# Swaps across the helical face of CheC

## The covered surface and the starting binder

The surface covered by the binder is a run of target helices that gives way at one end to a strand and nearby loops. It belongs to the chemotaxis protein CheC from a Nitrososphaerota archaeon. The binder is a 63-residue minibinder that meets this surface mostly with its helix 2, helped by helix 1. All structures and binding effects described here are computed predictions, not experimental findings.

Target sequence: MQENVLALDKINDLFNRYVTERTLPAFSKFLDEESTHKINTFTISDWRERNYKMVQSDSEFTSIYLNSKGDLRFGLLFLMDWKSTVAIVQKLISANNFSQELKKSALLETGNILTGSFFNAVSDKTDFTLMPSIPLYSVEPFSLLAEILEMNFAEAEEEAIINEVELIGNDTGLSIKLIIALDHNDAKKLK

Starting binder sequence: GVDDDPDIKTDREVLEEYKEKAEKSEGKLKEMYEMLVEFAQEALDHHIAYFKRKEKEDDDDDN

Predicted complex (target, then binder):
């Protein structure tokens, strides 16, 4: 019996629930805008393969990266294109002009809010204790951002599980793509 | 103990910073900082609980 085999569909259902219960409402409240989401689950190598065109592109993304501390090992990579960064910041800051420092700060705090809401949803369902790391801001091609995520899971005996979540504002069409990596053995604990 | 841990001290400082920013802000920005206060408080509480659990585990002497 293969009862301990990790079922990606079950992980997808669990993460969809975490997103629906806490993260999507936090995103909607944060932007004062109704929102939708999409979620797909992969092994980390399959995730890289499905993003082949982005890996080959020199186009840069604004990113925020966090790890978890505590009972489960997560890596969270937030990706935003330029237009989405502007739209998010304009929702938060009512000034016509804002510095790059203010833009960076607003985006980092967006990452902190979405991370906090996600970790709380997991903790609500599992009793696991999770705390975020300090977020790292960067603007890089996707290939480098993907490497950062992969390097944090490179020594694992089995591939990390990726939940790729896209959060989409219904009024603006702005989006944040949240790439949630979870250690394979920790994913089994969520059953 | 807990009060001496540098990571927990950082969590307390982040919480107080967000409270200060929430107090000094208005409108949507204030709402953002109020959400961050809530999450920073929860992160601090979780960190304290985790520290105490690991402190008990580390009291096992493996010399």
């Amino acid at each position: 019996m293969q009862e301990n085999v990790l079922a990606l569909d079950k992980i997808n259902d669990l993460f969809n629930r975490y997103v629906t219960e806490r993260t999507l409402p936090a995103f909607s409240k944060f932007l004062d805008e109704e929102s939708t989401h999409k979620i797909n689950t992969f092994t980390i190598s399959d995730w890289r393969e499905r993003n082949y065109k982005m890996v080959q592109s020199d186009s840069e993304f604004t990113s925020i990266y966090l790890n978890s501390k505590g009972d489960l090992r997560f890596g969270l990579l937030f990706l935003m294109d330029w237009k989405s960064t502007v739209a998010i910041v304009q929702k938060l800051i009512s000034a016509n002009n804002f510095s790059q420092e203010l833009k960076k700060s607003a985006l980092l705090e967006t990452g902190n809010i979405l991370t906090g809401s996600f970790f709380n949803a997991v903790s609500d369902k599992t009793d696991f204790t999770l705390m975020p790391s300090i977020p790292l801001y960067s603007v890089e091609p996707f290939s480098l951002l993907a490497e950062i995520l992969e390097m944090n899971f490179a020594e694992a005996e089995e591939e990390a599980i990726i939940n790729e979540v896209e959060l989409i504002g219904n009024d603006t069409g702005l989006s944040i793509k949240l790439i949630i990596a979870l250690d394979h053995n920790d994913a089994k604990k969520l059953k | 103990g807990v009060d001496d841990d540098p990571d927990i001290k950082t969590d307390r400082e982040v919480l107080e910073e967000y409270k200060e920013k929430a107090e000094k802000s208005e409108g949507k920005l204030k709402e953002m900082y109020e959400m961050l206060v809530e999450f920073a408080q929860e992160a601090l509480d979780h960190h304290i609980a985790y520290f105490k659990r690991k402190e008990k585990e580390d009291d096992d002497d493996d010399n």

The target offered apolar patches at F30, L92 and I113 in its helices and at M131 and P132 in a strand. Between them lay polar N112, S117 and N120, acidic E109, and acidic D71 in a loop. In the starting binder, M32, M35, L36 and F39 of helix 2 covered the helical patches, while H46, H47 and Y50 reached the strand. Each step below was compared with the reference, the best design so far.

## Mid-helix 2, over I113 and N120

The first step was F39->E. F39 sat midway along binder helix 2 and packed against target I113, G116, S117 and N120. The model suggested that F39->E left affinity for the target lower than before, so the reference stood. No reliable placement emerged for E39. A likely reason is that an acidic side chain gave up the ring's apolar contact with I113.

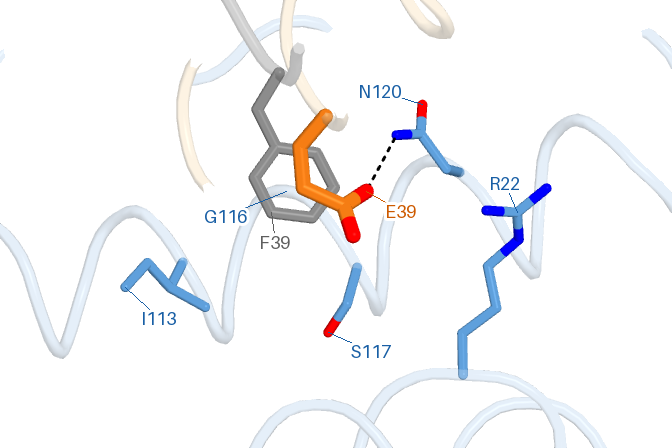
Close-up of F39->E, with the old side chain in gray, the new one in orange and target residues including I113, G116, S117 and N120 in blue. Here and below, any dashes link polar atoms that lie close in one sampled model; the discussion ignores those that don't recur across predictions.

The next step combined M35->A/F39->L/E42->Q. Binder M35 packed on target A26, K29 and I113, F39 made the contacts described above, and E42 hydrogen-bonded to N120. Under the M35->A/F39->L/E42->Q variant, interaction with the target was predicted to be favoured, and all three swaps were carried forward. A35 held no lasting contact, L39 kept I113 and G116, and Q42 kept the hydrogen bond to N120 without a charge. The contacts shrank overall, so they do not explain the gain, nor show which swap mattered.

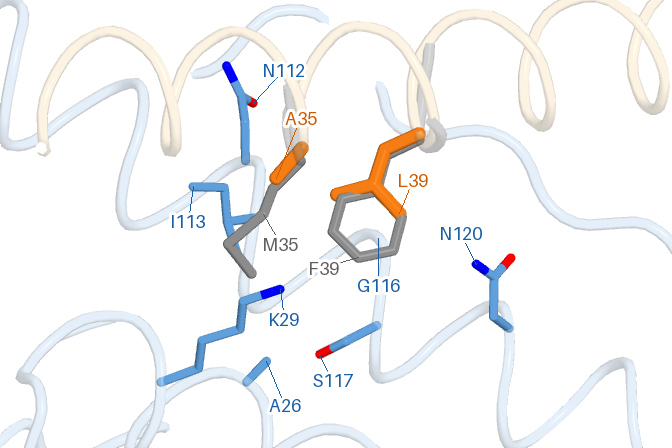
Close-up of F39->L and M35->A, with target residues including A26, K29, I113, G116 and N120.

L39->F/A43->V followed. L39 packed on target I113 and G116, and binder A43, one helical turn further on, only grazed M131 and P132. The predicted affinity of the L39->F/A43->V variant, set against the reference, came out far behind, and neither swap was kept. Neither new side chain could be placed with confidence. The contacts leave the size of the drop unexplained, since F39 had already been present in the starting binder.

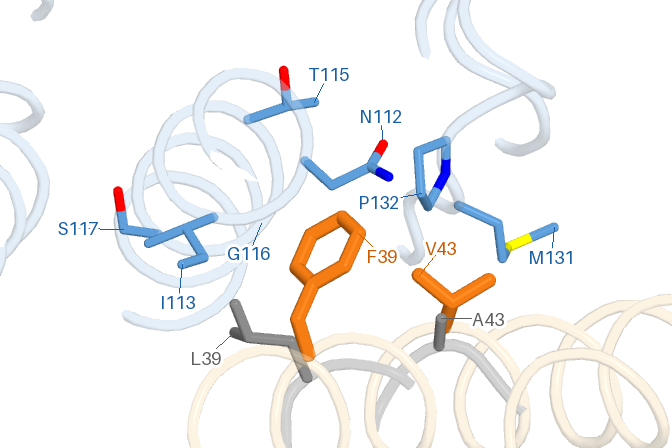
Close-up of L39->F and A43->V, laid onto the earlier design's pose, with target residues including I113, G116, M131 and P132.

## Helix 1 and the length of helix 2

Y18->F/L36->G paired the two binder helices. Y18, on helix 1, packed on target E109 and hydrogen-bonded to E109 and N112. L36, on helix 2, packed on E109, N112 and I113. The model suggested that Y18->F/L36->G left affinity for the target much lower than before, and the reference was unchanged. Neither replacement settled into a trustworthy position. Glycine has no side chain to fill the space L36 had occupied, which may have contributed, as may the lost tyrosine hydroxyl.

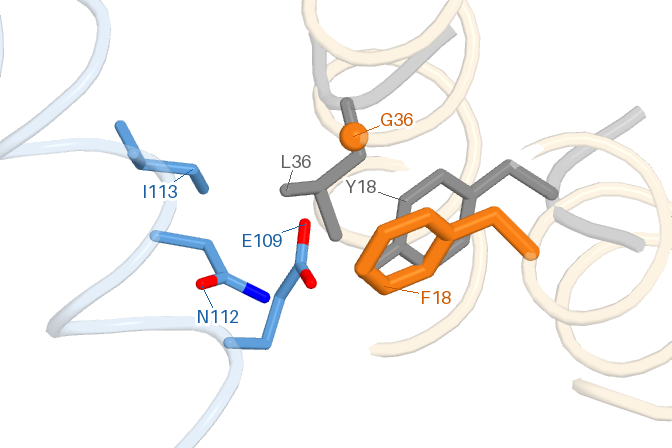
Close-up of L36->G and Y18->F, with target residues E109, N112 and I113.

D7->V/L29->A/R53->N touched three separated places. Binder D7 lay near K69 on a target strand, L29 brushed L92, and R53, near the far end of helix 2, formed a salt bridge with D71. Under the D7->V/L29->A/R53->N variant, interaction with the target was predicted to be strongly disfavoured, so none was kept. The new residues had no dependable placement. Loss of charge opposite K69 and D71 is a plausible cause, though L29->A was not tested apart.

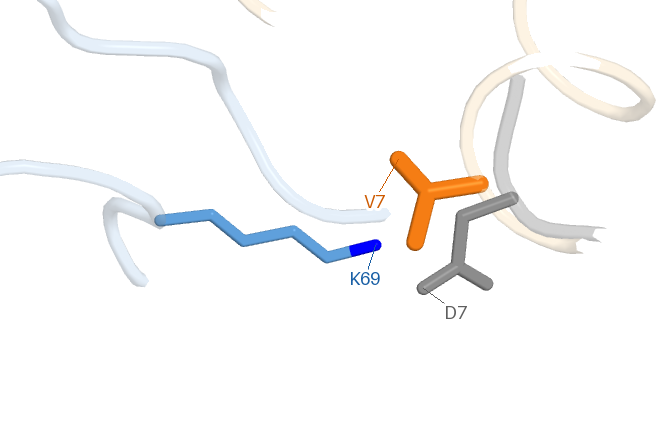
Close-up of D7->V, laid onto the earlier design's pose, with target residue K69.

H46->N/Y50->R lay toward the strand. Binder H46 packed on target T129 and M131 and hydrogen-bonded to the backbone of L130, while Y50 packed on G70, D71 and M131. The predicted affinity of the H46->N/Y50->R variant, set against the reference, came out far behind, and the reference held. Both new side chains lacked a clear position. The swaps removed two aromatic rings from beside M131, which may explain the drop.

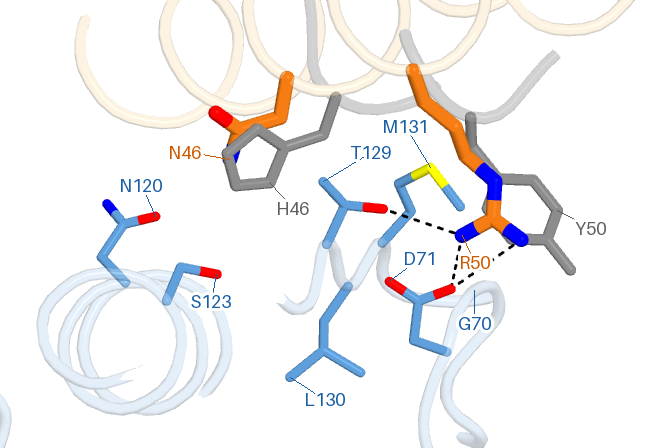
Close-up of Y50->R and H46->N, with target residues including G70, D71, T129, L130 and M131.

## Helix 2 revisited, from A26 to M131

Q42->Y was made alone. Q42 hydrogen-bonded to target N120. The model suggested that Q42->Y left affinity for the target lower than before, and Q42 remained. Y42 did find contacts, packing on N120 and S123 and hydrogen-bonding to D124, and binder Y50 gained T129. However, H46 lost its hydrogen bond to the backbone of L130 and its packing on M131. The bulk of tyrosine may have disturbed that neighbouring region.

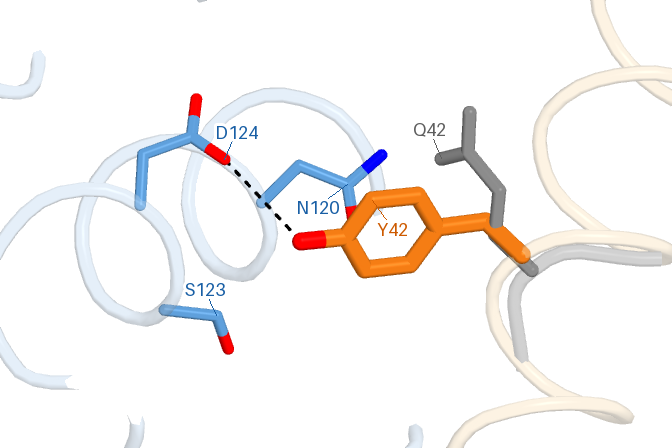
Close-up of Q42->Y, with target residues N120, S123 and D124.

A35->M was also a single swap, at a helix 2 position where alanine had no steady target contact. Under the A35->M variant, interaction with the target was predicted to be favoured, and M35 joined the reference. It packed on A26, K29 and I113. The longer apolar side chain probably filled space that alanine had left open.

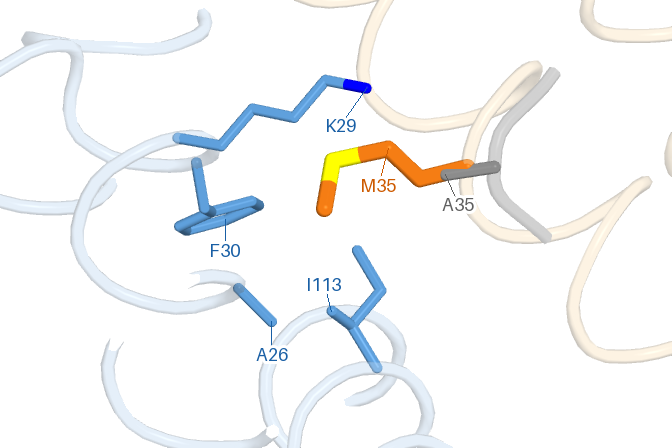
Close-up of A35->M, with target residues A26, K29, F30 and I113.

L39->E/A43->M replaced L39, which packed on I113 and G116, and A43, which grazed M131 and P132. The predicted affinity of the L39->E/A43->M variant, set against the reference, came out behind, and both swaps were dropped. E39 packed on G116 and S117 and hydrogen-bonded to N120 through both backbone and side chain. M43 packed on F119 and P132, with a backbone hydrogen bond to N120. Elsewhere, Q42 lost N120, H46 lost T129 and Y50 lost G70. With contacts both gained and lost, the result has no clear explanation.

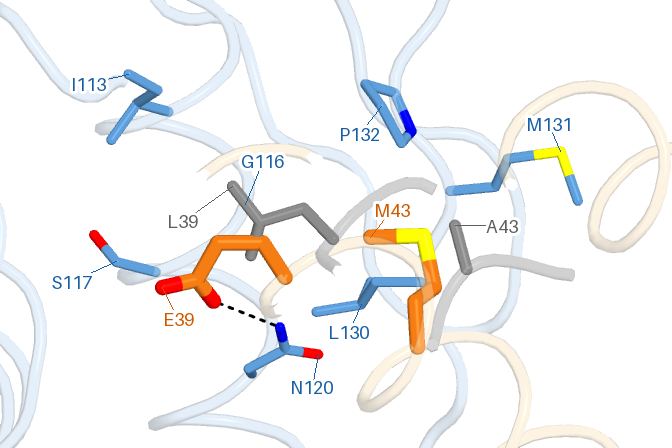
Close-up of L39->E and A43->M, with target residues including G116, S117, N120, M131 and P132.

Y33->L/L39->N/Q42->K came next. Binder Y33 barely met target S105, L39 covered I113 and G116, and Q42 hydrogen-bonded to N120. The model suggested that Y33->L/L39->N/Q42->K left affinity for the target much lower than before, and the reference stayed put. None of the three could be positioned reliably. Polar N39 may have surrendered apolar contact with I113, but the swaps were not separated.

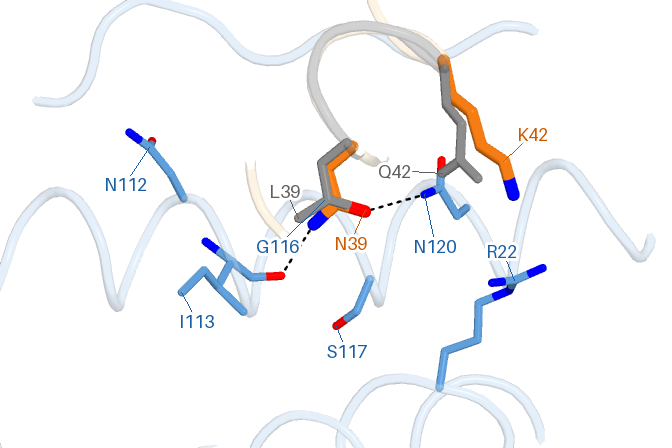
Close-up of L39->N and Q42->K, with target residues including I113, G116, S117 and N120.

L39->E/A43->S/R53->E altered L39 over I113 and G116, A43 beside M131 and P132, and R53 in its salt bridge with D71. Under the L39->E/A43->S/R53->E variant, interaction with the target was predicted to be strongly disfavoured, and nothing was carried forward. No secure contacts were seen for the new residues. One likely contributor is E53, which would set a negative charge against negative D71.

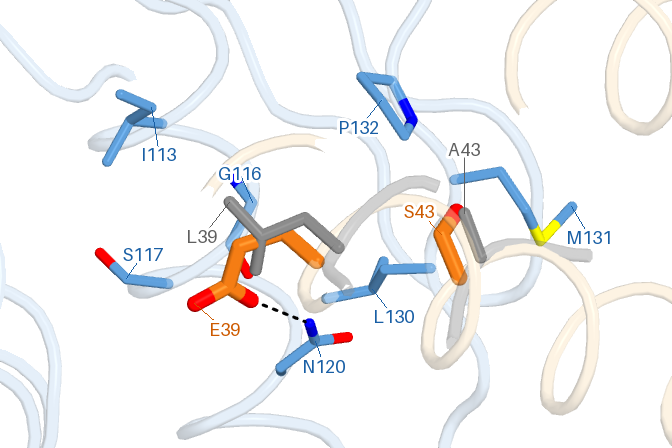
Close-up of L39->E and A43->S, with target residues including I113, G116, N120, M131 and P132.

## Helix 1 meets the strand, helix 2 meets N120

D11->L/L39->E joined a helix 1 position without steady contact to L39, still on I113 and G116. The predicted affinity of the D11->L/L39->E variant, set against the reference, came out ahead, and both swaps were kept. L11 packed on M131, as did neighbouring D7 and T10. E39 packed on G116 and S117, with hydrogen bonds to N120 and the backbone of S117. Q42, H46 and Y50 lost some contacts. Apolar L11 suits M131, but the gain cannot be assigned to either swap.

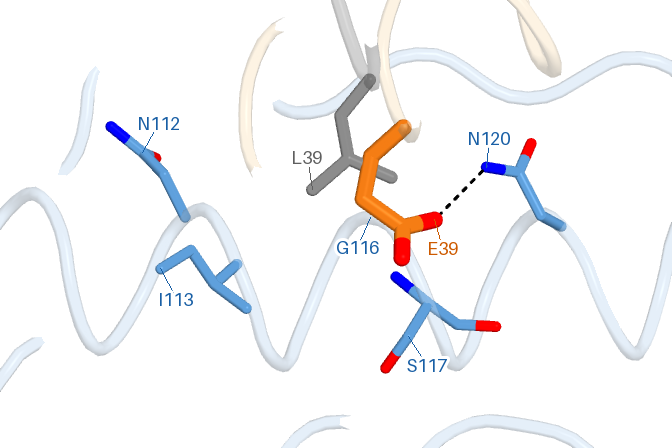
Close-up of L39->E, with target residues N112, I113, G116, S117 and N120.

E39->P then tested that position alone, replacing the packing and hydrogen bonds just described. The model suggested that E39->P left affinity for the target much lower than before, and E39 stayed. P39 had no well-defined placement. Proline fits poorly within a helix and lacks glutamate's polar group, a probable reason for the loss.

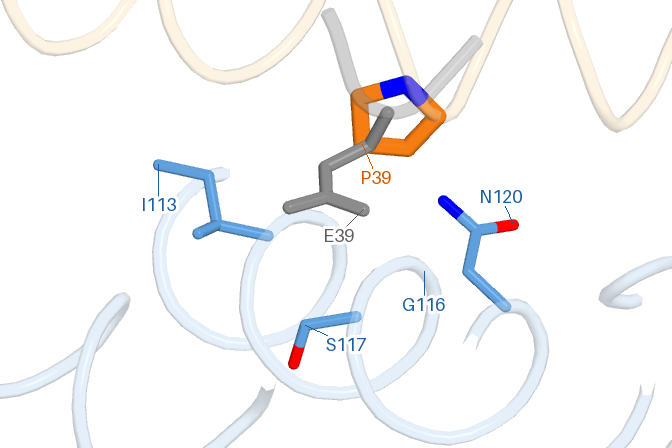
Close-up of E39->P, with target residues I113, G116, S117 and N120.

L29->M/A43->M changed L29, which skimmed target L92, and A43, whose backbone hydrogen-bonded to N120. Under the L29->M/A43->M variant, interaction with the target was predicted to be favoured, and both methionines entered the reference. M29 packed on A106. M43 retained the backbone hydrogen bond and packed on M131 and P132. Y18 lost its hydrogen bond to E109. Longer apolar side chains meeting apolar target residues may account for the gain, with the two shares unresolved.

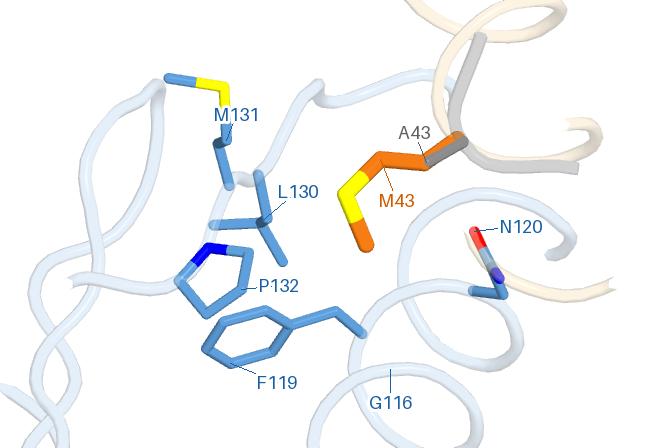
Close-up of A43->M, with target residues including N120, L130, M131 and P132.

## Along helix 2, from K28 to H47

K28->I/M35->Q/M43->E covered three contact points. Binder K28 packed on F30 and L92 and hydrogen-bonded to the backbone of K29 and F30. M35 packed on A26, K29, F30 and I113, and M43 on M131 and P132. The predicted affinity of the K28->I/M35->Q/M43->E variant, set against the reference, came out far behind, so all three were rejected. None of the replacements was confidently placed. Each swap reversed the polarity of its side chain, a reasonable but unseparated explanation.

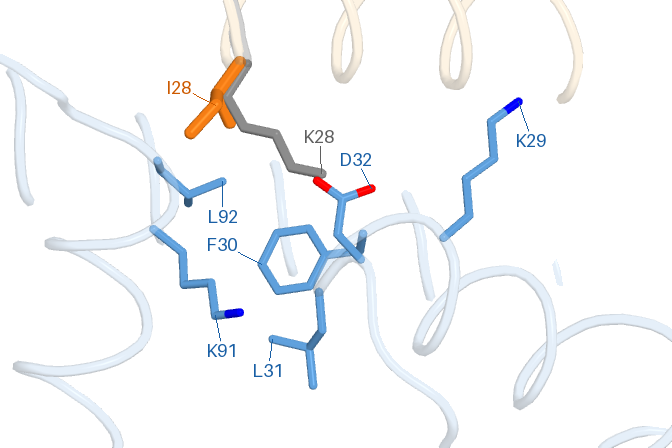
Close-up of K28->I, laid onto the earlier design's pose, with target residues including K29, F30, K91 and L92.

M32->F/L36->N/H47->S began from M32 on F30, L92, E109 and I113, L36 on E109, N112 and I113, and H47 on T129 and L130. The model suggested that M32->F/L36->N/H47->S left affinity for the target much lower than before, and the reference survived. F32 kept its contacts and added T110. N36 hydrogen-bonded to E109 but packed only on I113, and S47 just grazed T129. Binder K28 also lost its hydrogen bonds to the backbone of K29 and F30. The reduced packing by smaller, polar N36 and S47 may have outweighed what F32 gained.

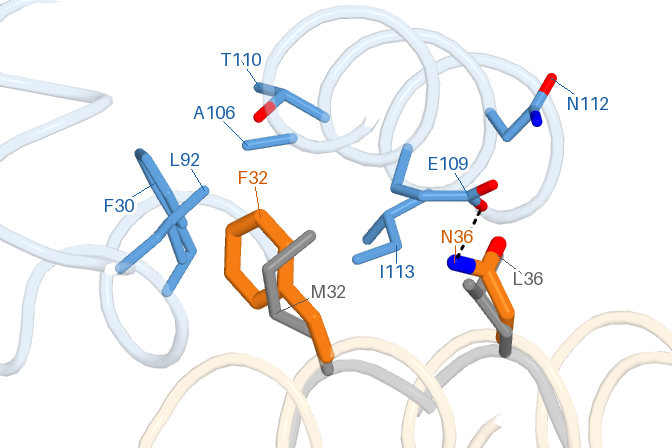
Close-up of M32->F and L36->N, with target residues including F30, L92, E109, N112 and I113.

Y33->F/E39->K altered Y33, which packed on E109, and E39, which packed on G116 and S117 and hydrogen-bonded to N120. Under the Y33->F/E39->K variant, interaction with the target was predicted to be strongly disfavoured, and neither swap was adopted. The new side chains had no firm placement. Reversing the charge at position 39 may have contributed, though Y33->F changed at the same time.

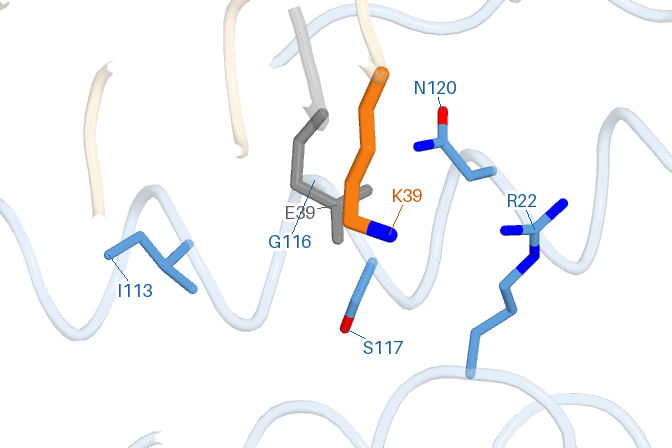
Close-up of E39->K, with target residues including R22, G116, S117 and N120.

## The best design

The overall best was the design that gained M29 and M43, predicted to bind far better than the starting binder. It differed from the start by D11->L/L29->M/F39->E/E42->Q/A43->M.

Best binder sequence: GVDDDPDIKTLREVLEEYKEKAEKSEGKMKEMYEMLVEEAQQMLDHHIAYFKRKEKEDDDDDN

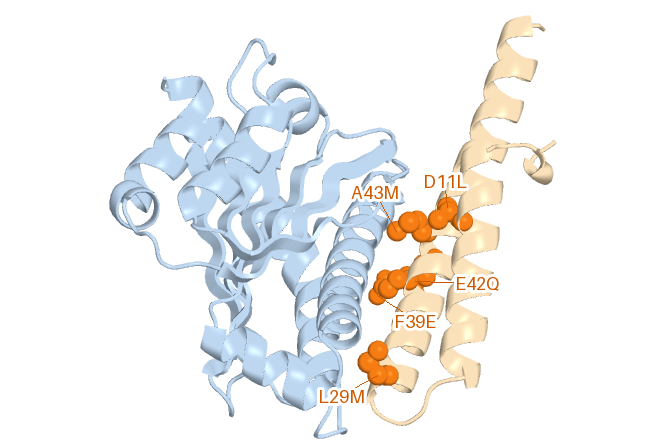
The whole final complex, with the target in pale blue, the binder in pale orange and the side chains that differ from the start as orange spheres.

## What this surface wants from a binder

The predictions favor an apolar stretch on helix 2 against F30, L92 and I113. Position 35 has the clearest evidence: methionine improved on alanine when swapped alone. M32 and L36 belong to the same stretch, though their replacements were tested only in combinations. K28 adds hydrogen bonds to the target's backbone at K29 and F30.

Around N120, the predictions favor polar residues in the right company. E39 was disfavoured in the starting binder and in two combinations, yet favoured alongside L11, so its value depends on context. Proline there is best avoided. At position 42, glutamine was preferred to tyrosine.

Near M131 and P132, apolar L11 and M43 are favored, each with the caution that it arrived with another swap, and that M43 had also appeared in a disfavoured pair. H46 and Y50 are safer kept as they are. The charges of D7 and R53, near K69 and acidic loop residues, also seem worth keeping, although every change to them came in a combination.